# Designing a helical minibinder against a Paenibacillus regulator

The target is a winged helix-turn-helix transcriptional regulator from Paenibacillus, or possibly one domain of it.

Target sequence: MDTATDTLDKMAETFKLLGDRTRLAILGLLREKELCVCNIVDILHMSQPSISQHLRKMKAGGLVHERRQGKWTYYSLKVEDKPYIQQIVMEIPSQASKLKELDGPSLSTVSCD

The site is mostly helical. A hydrophobic strip runs from the target's L8, M11 and F15 across to Y84 and I88, with charged residues such as E13, R21 and E91 around it. The starting binder, 67 residues long, laid two helices along this surface.

Starting binder: SIKEARDRLLDILGDFEDNTIDYVKDELEKSEDGSVSEEEIEEAVERLRKLFANAKIAILRFAKENQ

The predicted pose of the binder on its target:
Amino acid sequence: MDTATDTLDKMAETFKLLGDRTRLAILGLLREKELCVCNIVDILHMSQPSISQHLRKMKAGGLVHERRQGKWTYYSLKVEDKPYIQQIVMEIPSQASKLKELDGPSLSTVSCD
Amino acid sequence: SIKEARDRLLDILGDFEDNTIDYVKDELEKSEDGSVSEEEIEEAVERLRKLFANAKIAILRFAKENQ
Repeated sequence: MDTATDTLDKMAETFKLLGDRTRLAILGLLREKELCVCNIVDILHMSQPSISQHLRKMKAGGLVHERRQGKWTYYSLKVEDKPYIQQIVMEIPSQASKLKELDGPSLSTVSCD
Repeated sequence: SIKEARDRLLDILGDFEDNTIDYVKDELEKSEDGSVSEEEIEEAVERLRKLFANAKIAILRFAKENQ
């Protein structure tokens, strides 16, 4: 097994992660700001186990950074070292309108367990 | 082999491209009040196709240089 083949295989695993509609939607949220799992669940209207599984795969694939602050776990994009992916992420439609719903006067605090 | 890894990667890149274009078109078509024209959607798709083409070229070059 040589280094060049490993490089291509690693790129393939990363691209395979991004060929999923749910993970593309997560990218559209995270390109705007760092979010916790609860925020992503509320916006995408999916189960927390499903969103958590997607985030776990994205973290293992090096696409997101995980940061714990108190009892909350936050996720942010980690694509600055992946220029082809970074460029593509910037073409995914912004989810800013959905994020405004979280930041509006109706601040429903959602516990991220 | 590097040729097998290259071919697998190009296949996966094609799927990634198709899924990304479908997603972006769907999201832009769902834009509220129809504020995104069909021409703007086609321009976004073309930008994506160029980005994926650049990635394909880079993969082919890398594999050739490392054979």

Every structure and every effect on binding described here was computed, and none was measured. Each variant was made from the running best and compared with it.

## 1. L9Y, T20I, L48V

My read on L9Y, T20I and L48V was a large predicted loss in affinity. Binder Y9 met the same target residues as the leucine had (L8, M11, A12 and F15), I20 moved closer to target L24 and I88, and V48 still touched target E91. These contacts hardly explain the loss, though a tyrosine may have been too bulky for position 9.

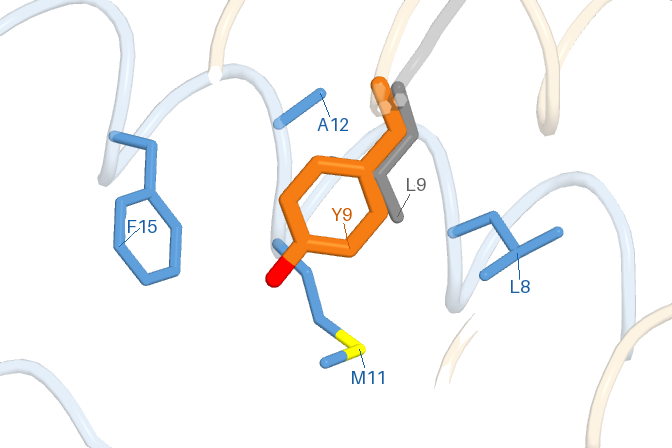
L9Y beside target L8, M11, A12 and F15, with the old side chain gray, the new one orange and the target's residues blue. The close-ups each come from a single predicted structure, whose polar contacts are dashed; only those that persist from model to model count as bonds in the text.

## 2. A58I, I59L, A63E

What A58I, I59L and A63E did in the model was sharply reduce binding. On the binder's second helix, position 58 loosened against target Y84, position 59 traded target M11 for L8, and E63 found no stable partner. The helix perhaps sat less well on the hydrophobic strip, but no single mutation could be blamed.

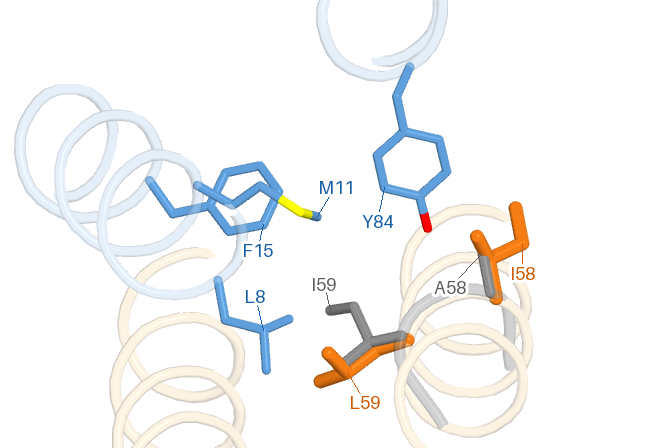
I59L and A58I near target L8, M11, F15 and Y84.

## 3. A55I, F62H

With A55I and F62H in place, predicted binding rose, and this variant became the running best. Binder A55 had touched only target Y84, whereas isoleucine also reached F15, bridging two aromatic rings. Binder H62 kept the phenylalanine's contacts with target A4, T7 and L8 and added a hydrogen bond to the A4 backbone. Either the fuller packing or the polar anchor could have helped, and both were carried forward.

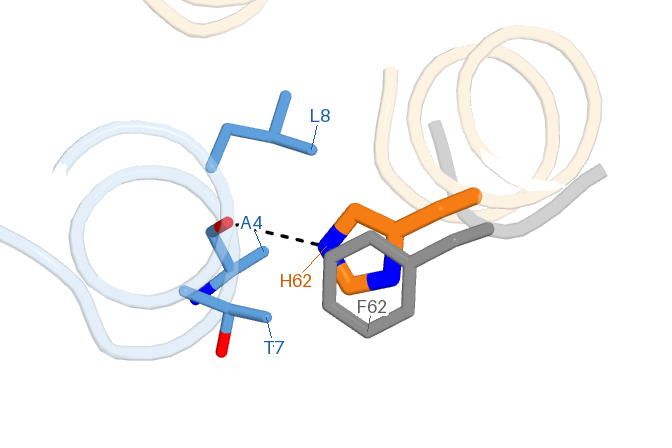
F62H beside target A4, T7 and L8.

## 4. N19I, D22A, A58Y

Following N19I, D22A and A58Y, the complex showed essentially unchanged predicted binding, so the running best stayed. Binder position 19 gave up hydrogen bonds to the backbone of target L18 and D20 and simply rested on G19 and D20. Position 22 still only grazed target R21, while Y58 reached target M11. Either those hydrogen bonds mattered little or the new packing offset them.

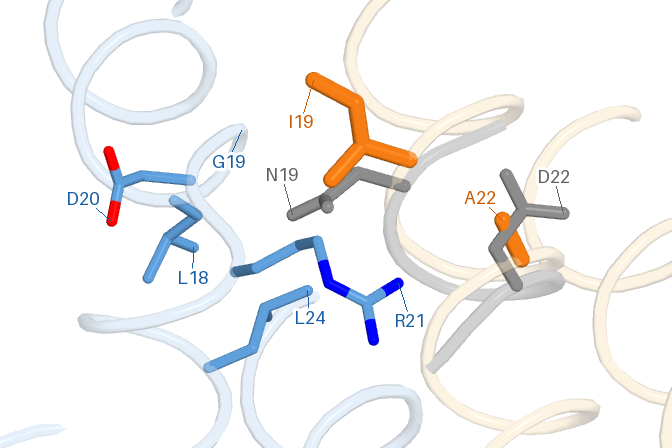
N19I and D22A near target L18, G19, D20, R21 and L24.

## 5. Y23G, R47F, L51V

The Y23G, R47F, L51V variant was predicted to lose a great deal of affinity. It could not be placed reliably on the target, so only the old contacts can be read. Binder Y23 had covered target R21, L24, A25 and I92, R47 had formed a salt bridge with target E91, and L51 had lain on target Q87 and I88. Losing a ring, a charge and some hydrophobic reach together was probably too much.

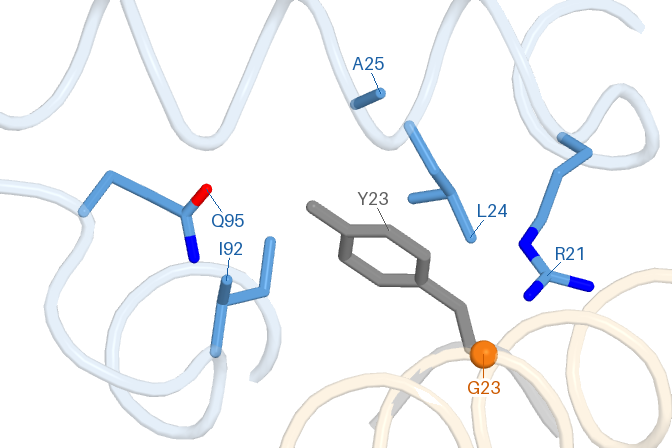
Y23G, laid onto the earlier design's pose, with target R21, L24, A25, I92 and Q95.

## 6. A63L, N66I

I read A63L with N66I as a loss in predicted affinity. Near the binder's C-terminus, L63 gained proper contact with target L8, and I66 touched target A4 as the asparagine had. However, binder I2 came off L8, so the new leucine may only have displaced an existing contact.

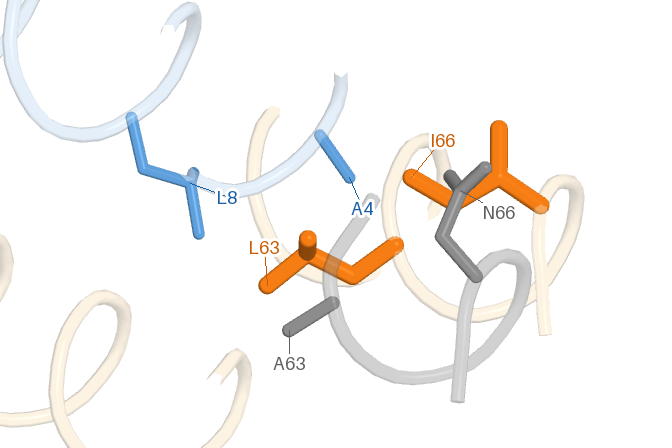
N66I and A63L beside target A4 and L8.

## 7. I2L, F16Y, L51R

Basically, I2L, F16Y and L51R cut modelled binding steeply. Binder L2 kept the contacts with target A4 and L8. Y16 stayed on target F15, L18 and I88 but lost I85, and R51 left target I88 for a salt bridge with E91. I suspect that a hydroxyl and a charge suited this greasy patch poorly, and the new ion pair did not rescue the variant.

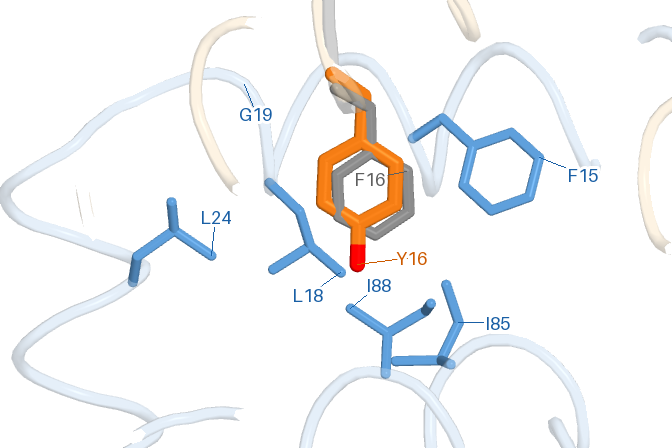
F16Y among target F15, L18, G19, L24, I85 and I88.

## 8. D26E, F52Y, A58K

With D26E, F52Y and A58K in place, predicted binding fell a long way. Binder E26 preserved the salt bridge to target R21, Y52 remained on target I88, and K58 made no lasting contact. Elsewhere, binder F16 lost target I85 and binder Y23 lost target I92. Such small changes do not readily account for so large a drop.

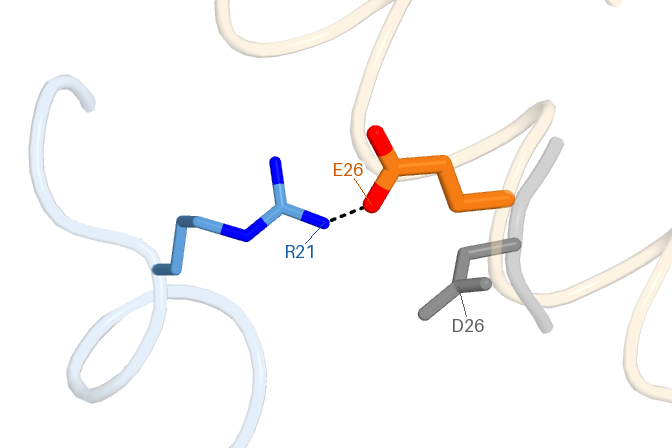
D26E beside target R21.

## 9. L9Q, E27D, H62N

Following L9Q, E27D and H62N, the modelled complex showed severely impaired binding. Binder Q9 no longer touched target M11 or F15. D27 kept the hydrogen bond to target Q95 and the salt bridge to K98 but lost P93. N62 lost the histidine's whole hold on target A4, T7 and L8, and binder I2 and A5 also left L8. The binder seemed to have come loose from the target's N-terminal helix.

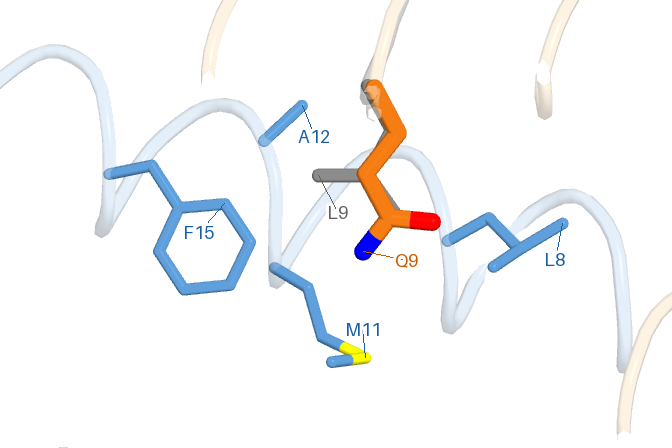
L9Q beside target L8, M11, A12 and F15.

## 10. D26L, I59L

The D26L, I59L variant was expected to bind far more weakly. Leucine at binder position 26 could not form the salt bridge with target R21. Meanwhile L59 settled on target M11, F15 and Y84, where the isoleucine had only brushed L8 and M11. The lost charge pair is a plausible cause, but I59L had also featured in variant 2, so its extra contacts were not necessarily favorable.

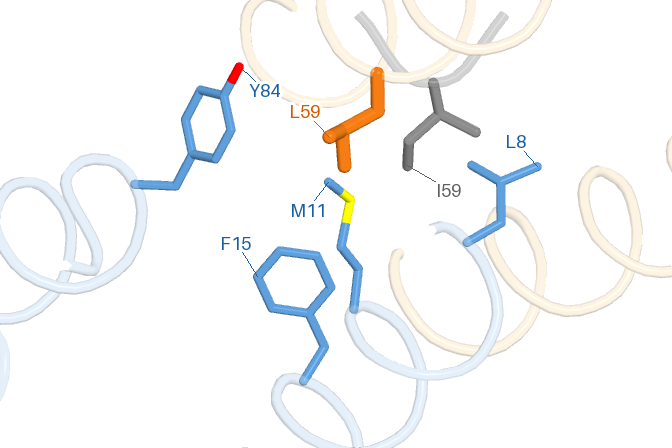
I59L among target L8, M11, F15 and Y84.

## 11. I2P, L51F

My read on I2P and L51F was a heavy predicted loss. Proline at the binder's N-terminal end only skimmed target T5 and L8, where isoleucine had lain against A4 and L8. Binder F51 kept target Q87 and I88 and added Y84, but binder F16 lost target I85. The ring may have shifted the neighboring packing, although the proline could equally have been responsible.

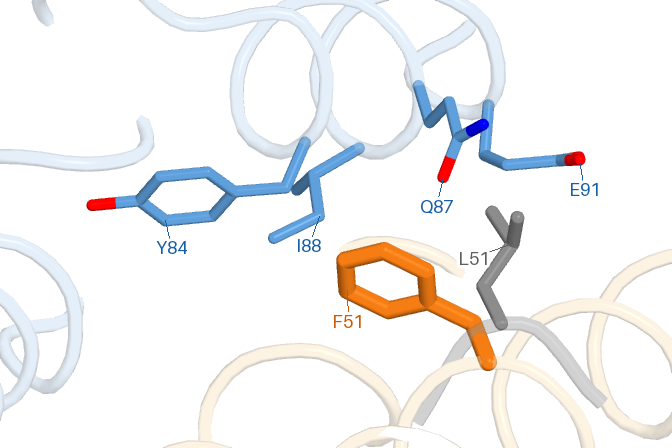
L51F beside target Y84, Q87, I88 and E91.

## 12. I2F, Y23F

The effect of I2F with Y23F was to reduce predicted binding. Both phenylalanines kept their predecessors' partners: target A4 and L8 for binder position 2, and target R21, L24, A25 and I92 for position 23. Binder V24 slipped off target I92, but the contacts did not reveal whether the added bulk or the missing hydroxyl mattered.

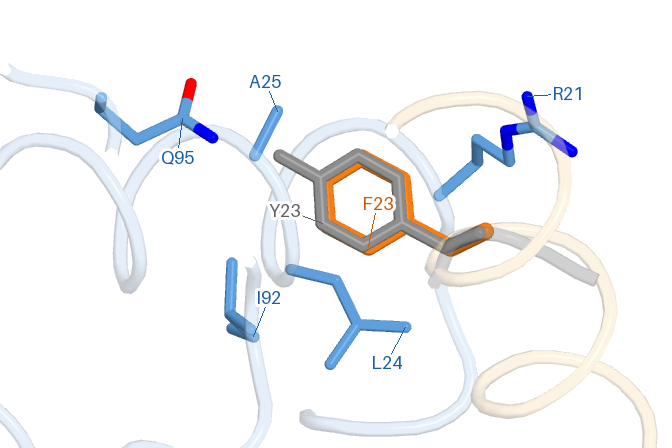
Y23F with target R21, L24, A25, I92 and Q95.

## 13. I2F, E27D

With I2F and E27D in place, computed binding dropped. Binder F2 again lay on target A4 and L8. As in variant 9, D27 held on to target Q95 and K98 but lost P93, suggesting that glutamate's extra methylene supplied that packing. Since I2F was shared with the previous variant, it may have contributed to both losses.

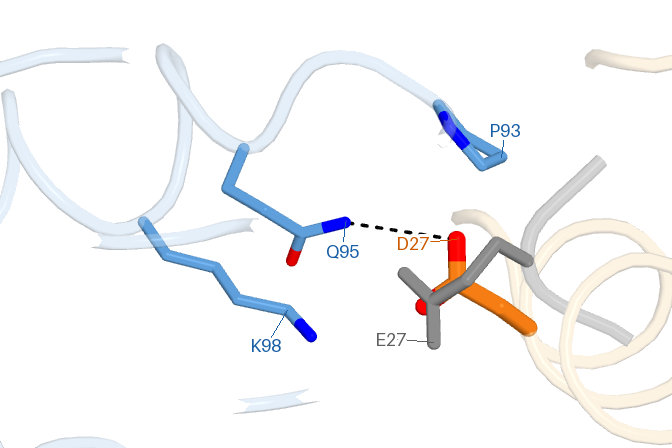
E27D beside target P93, Q95 and K98.

## 14. L9A, I12L, N19A

Following L9A, I12L and N19A, the complex showed improved predicted binding, and this became the running best. All three lay on the binder's first helix. A9 touched only target A12, giving up L8, M11 and F15, while L12 kept target A12 and K16 but left F15. A19 rested on target G19 without the asparagine's backbone hydrogen bonds.

Elsewhere, binder I59 gained target F15, and binder R8 gained target A12 while losing a salt bridge to D9. Smaller side chains may have let the helices seat better, which would fit the results with tyrosine and glutamine at position 9. Alanine also favors helix formation. The credit belongs to the three mutations together.

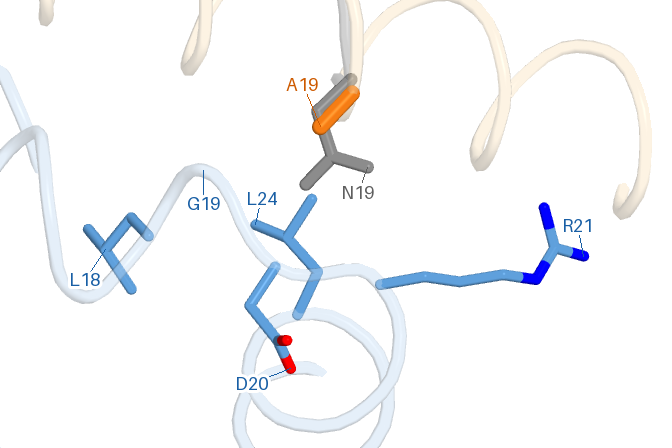
N19A near target L18, G19, D20, R21 and L24.

## 15. F16K, L51E, A58L

The F16K, L51E, A58L variant was predicted to suffer a major loss of affinity, and the model found no dependable arrangement for it. Binder F16 had nestled among target F15, L18, I85 and I88, with L51 on target Q87 and I88, whereas A58 had made no consistent contact. Putting charges into that hydrophobic center was the likeliest cause.

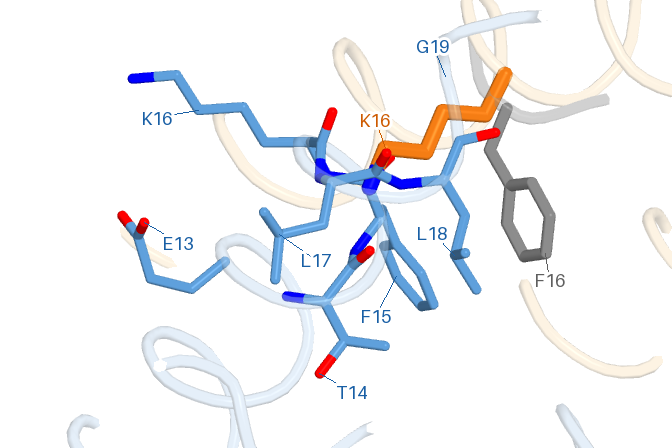
F16K, laid onto the earlier design's pose, with target residues E13 through G19.

## 16. R6W, L28Y

I read R6W with L28Y as a predicted loss in affinity. Binder W6 only grazed target L8, as the arginine had, and Y28 lay on target P93 like the leucine before it. Neither ring found a new partner, while binder I2 lost target A4 and binder A9 lost target A12.

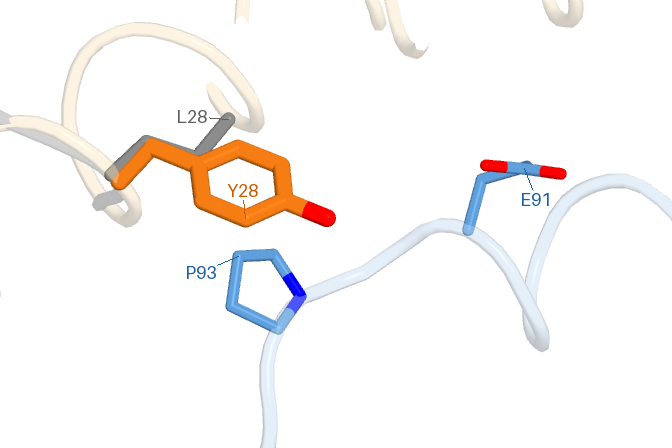
L28Y near target E91 and P93.

## The final design

The best design overall was variant 14, carrying L9A, I12L, N19A, A55I and F62H. It was predicted to bind far better than the starting binder, with a confidently modelled interface.

Final binder: SIKEARDRALDLLGDFEDATIDYVKDELEKSEDGSVSEEEIEEAVERLRKLFANIKIAILRHAKENQ

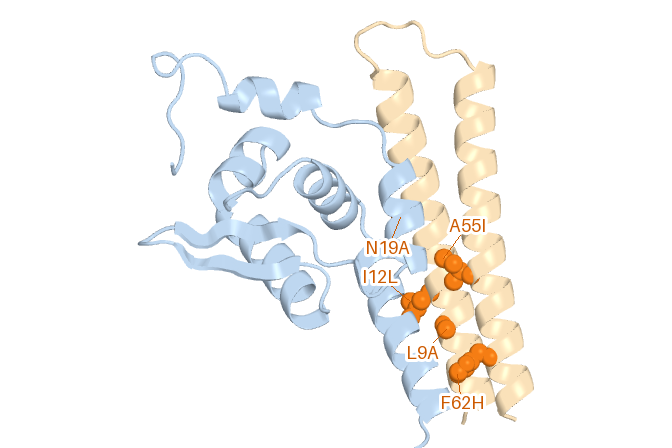
The final complex, with the target pale blue, the binder pale orange and the side chains that differ from the start as orange spheres.

## What this target wants from a binder

The predictions favor a hydrophobic center over target F15 and I88, supplied by binder L13, F16, L51, F52, I55 and I59. At the target's N-terminal helix, they favor isoleucine at binder position 2 and a histidine at 62 that both packs and hydrogen-bonds. Along the binder's first helix, alanines at 9 and 19 with leucine at 12 did best.

At the rim, the favored arrangement has binder Y23 spanning target R21, L24, A25 and I92, along with three charge pairs: binder D26 with target R21, binder E27 with target K98, and binder R47 with target E91.

The predictions argue against polar or charged groups at binder positions 16 and 51, bulk at 9, leucine at 59 and a shortened acid at 27. Extra contacts alone were no guarantee of better predicted binding. Because every variant combined mutations, these preferences remain inferences about individual positions.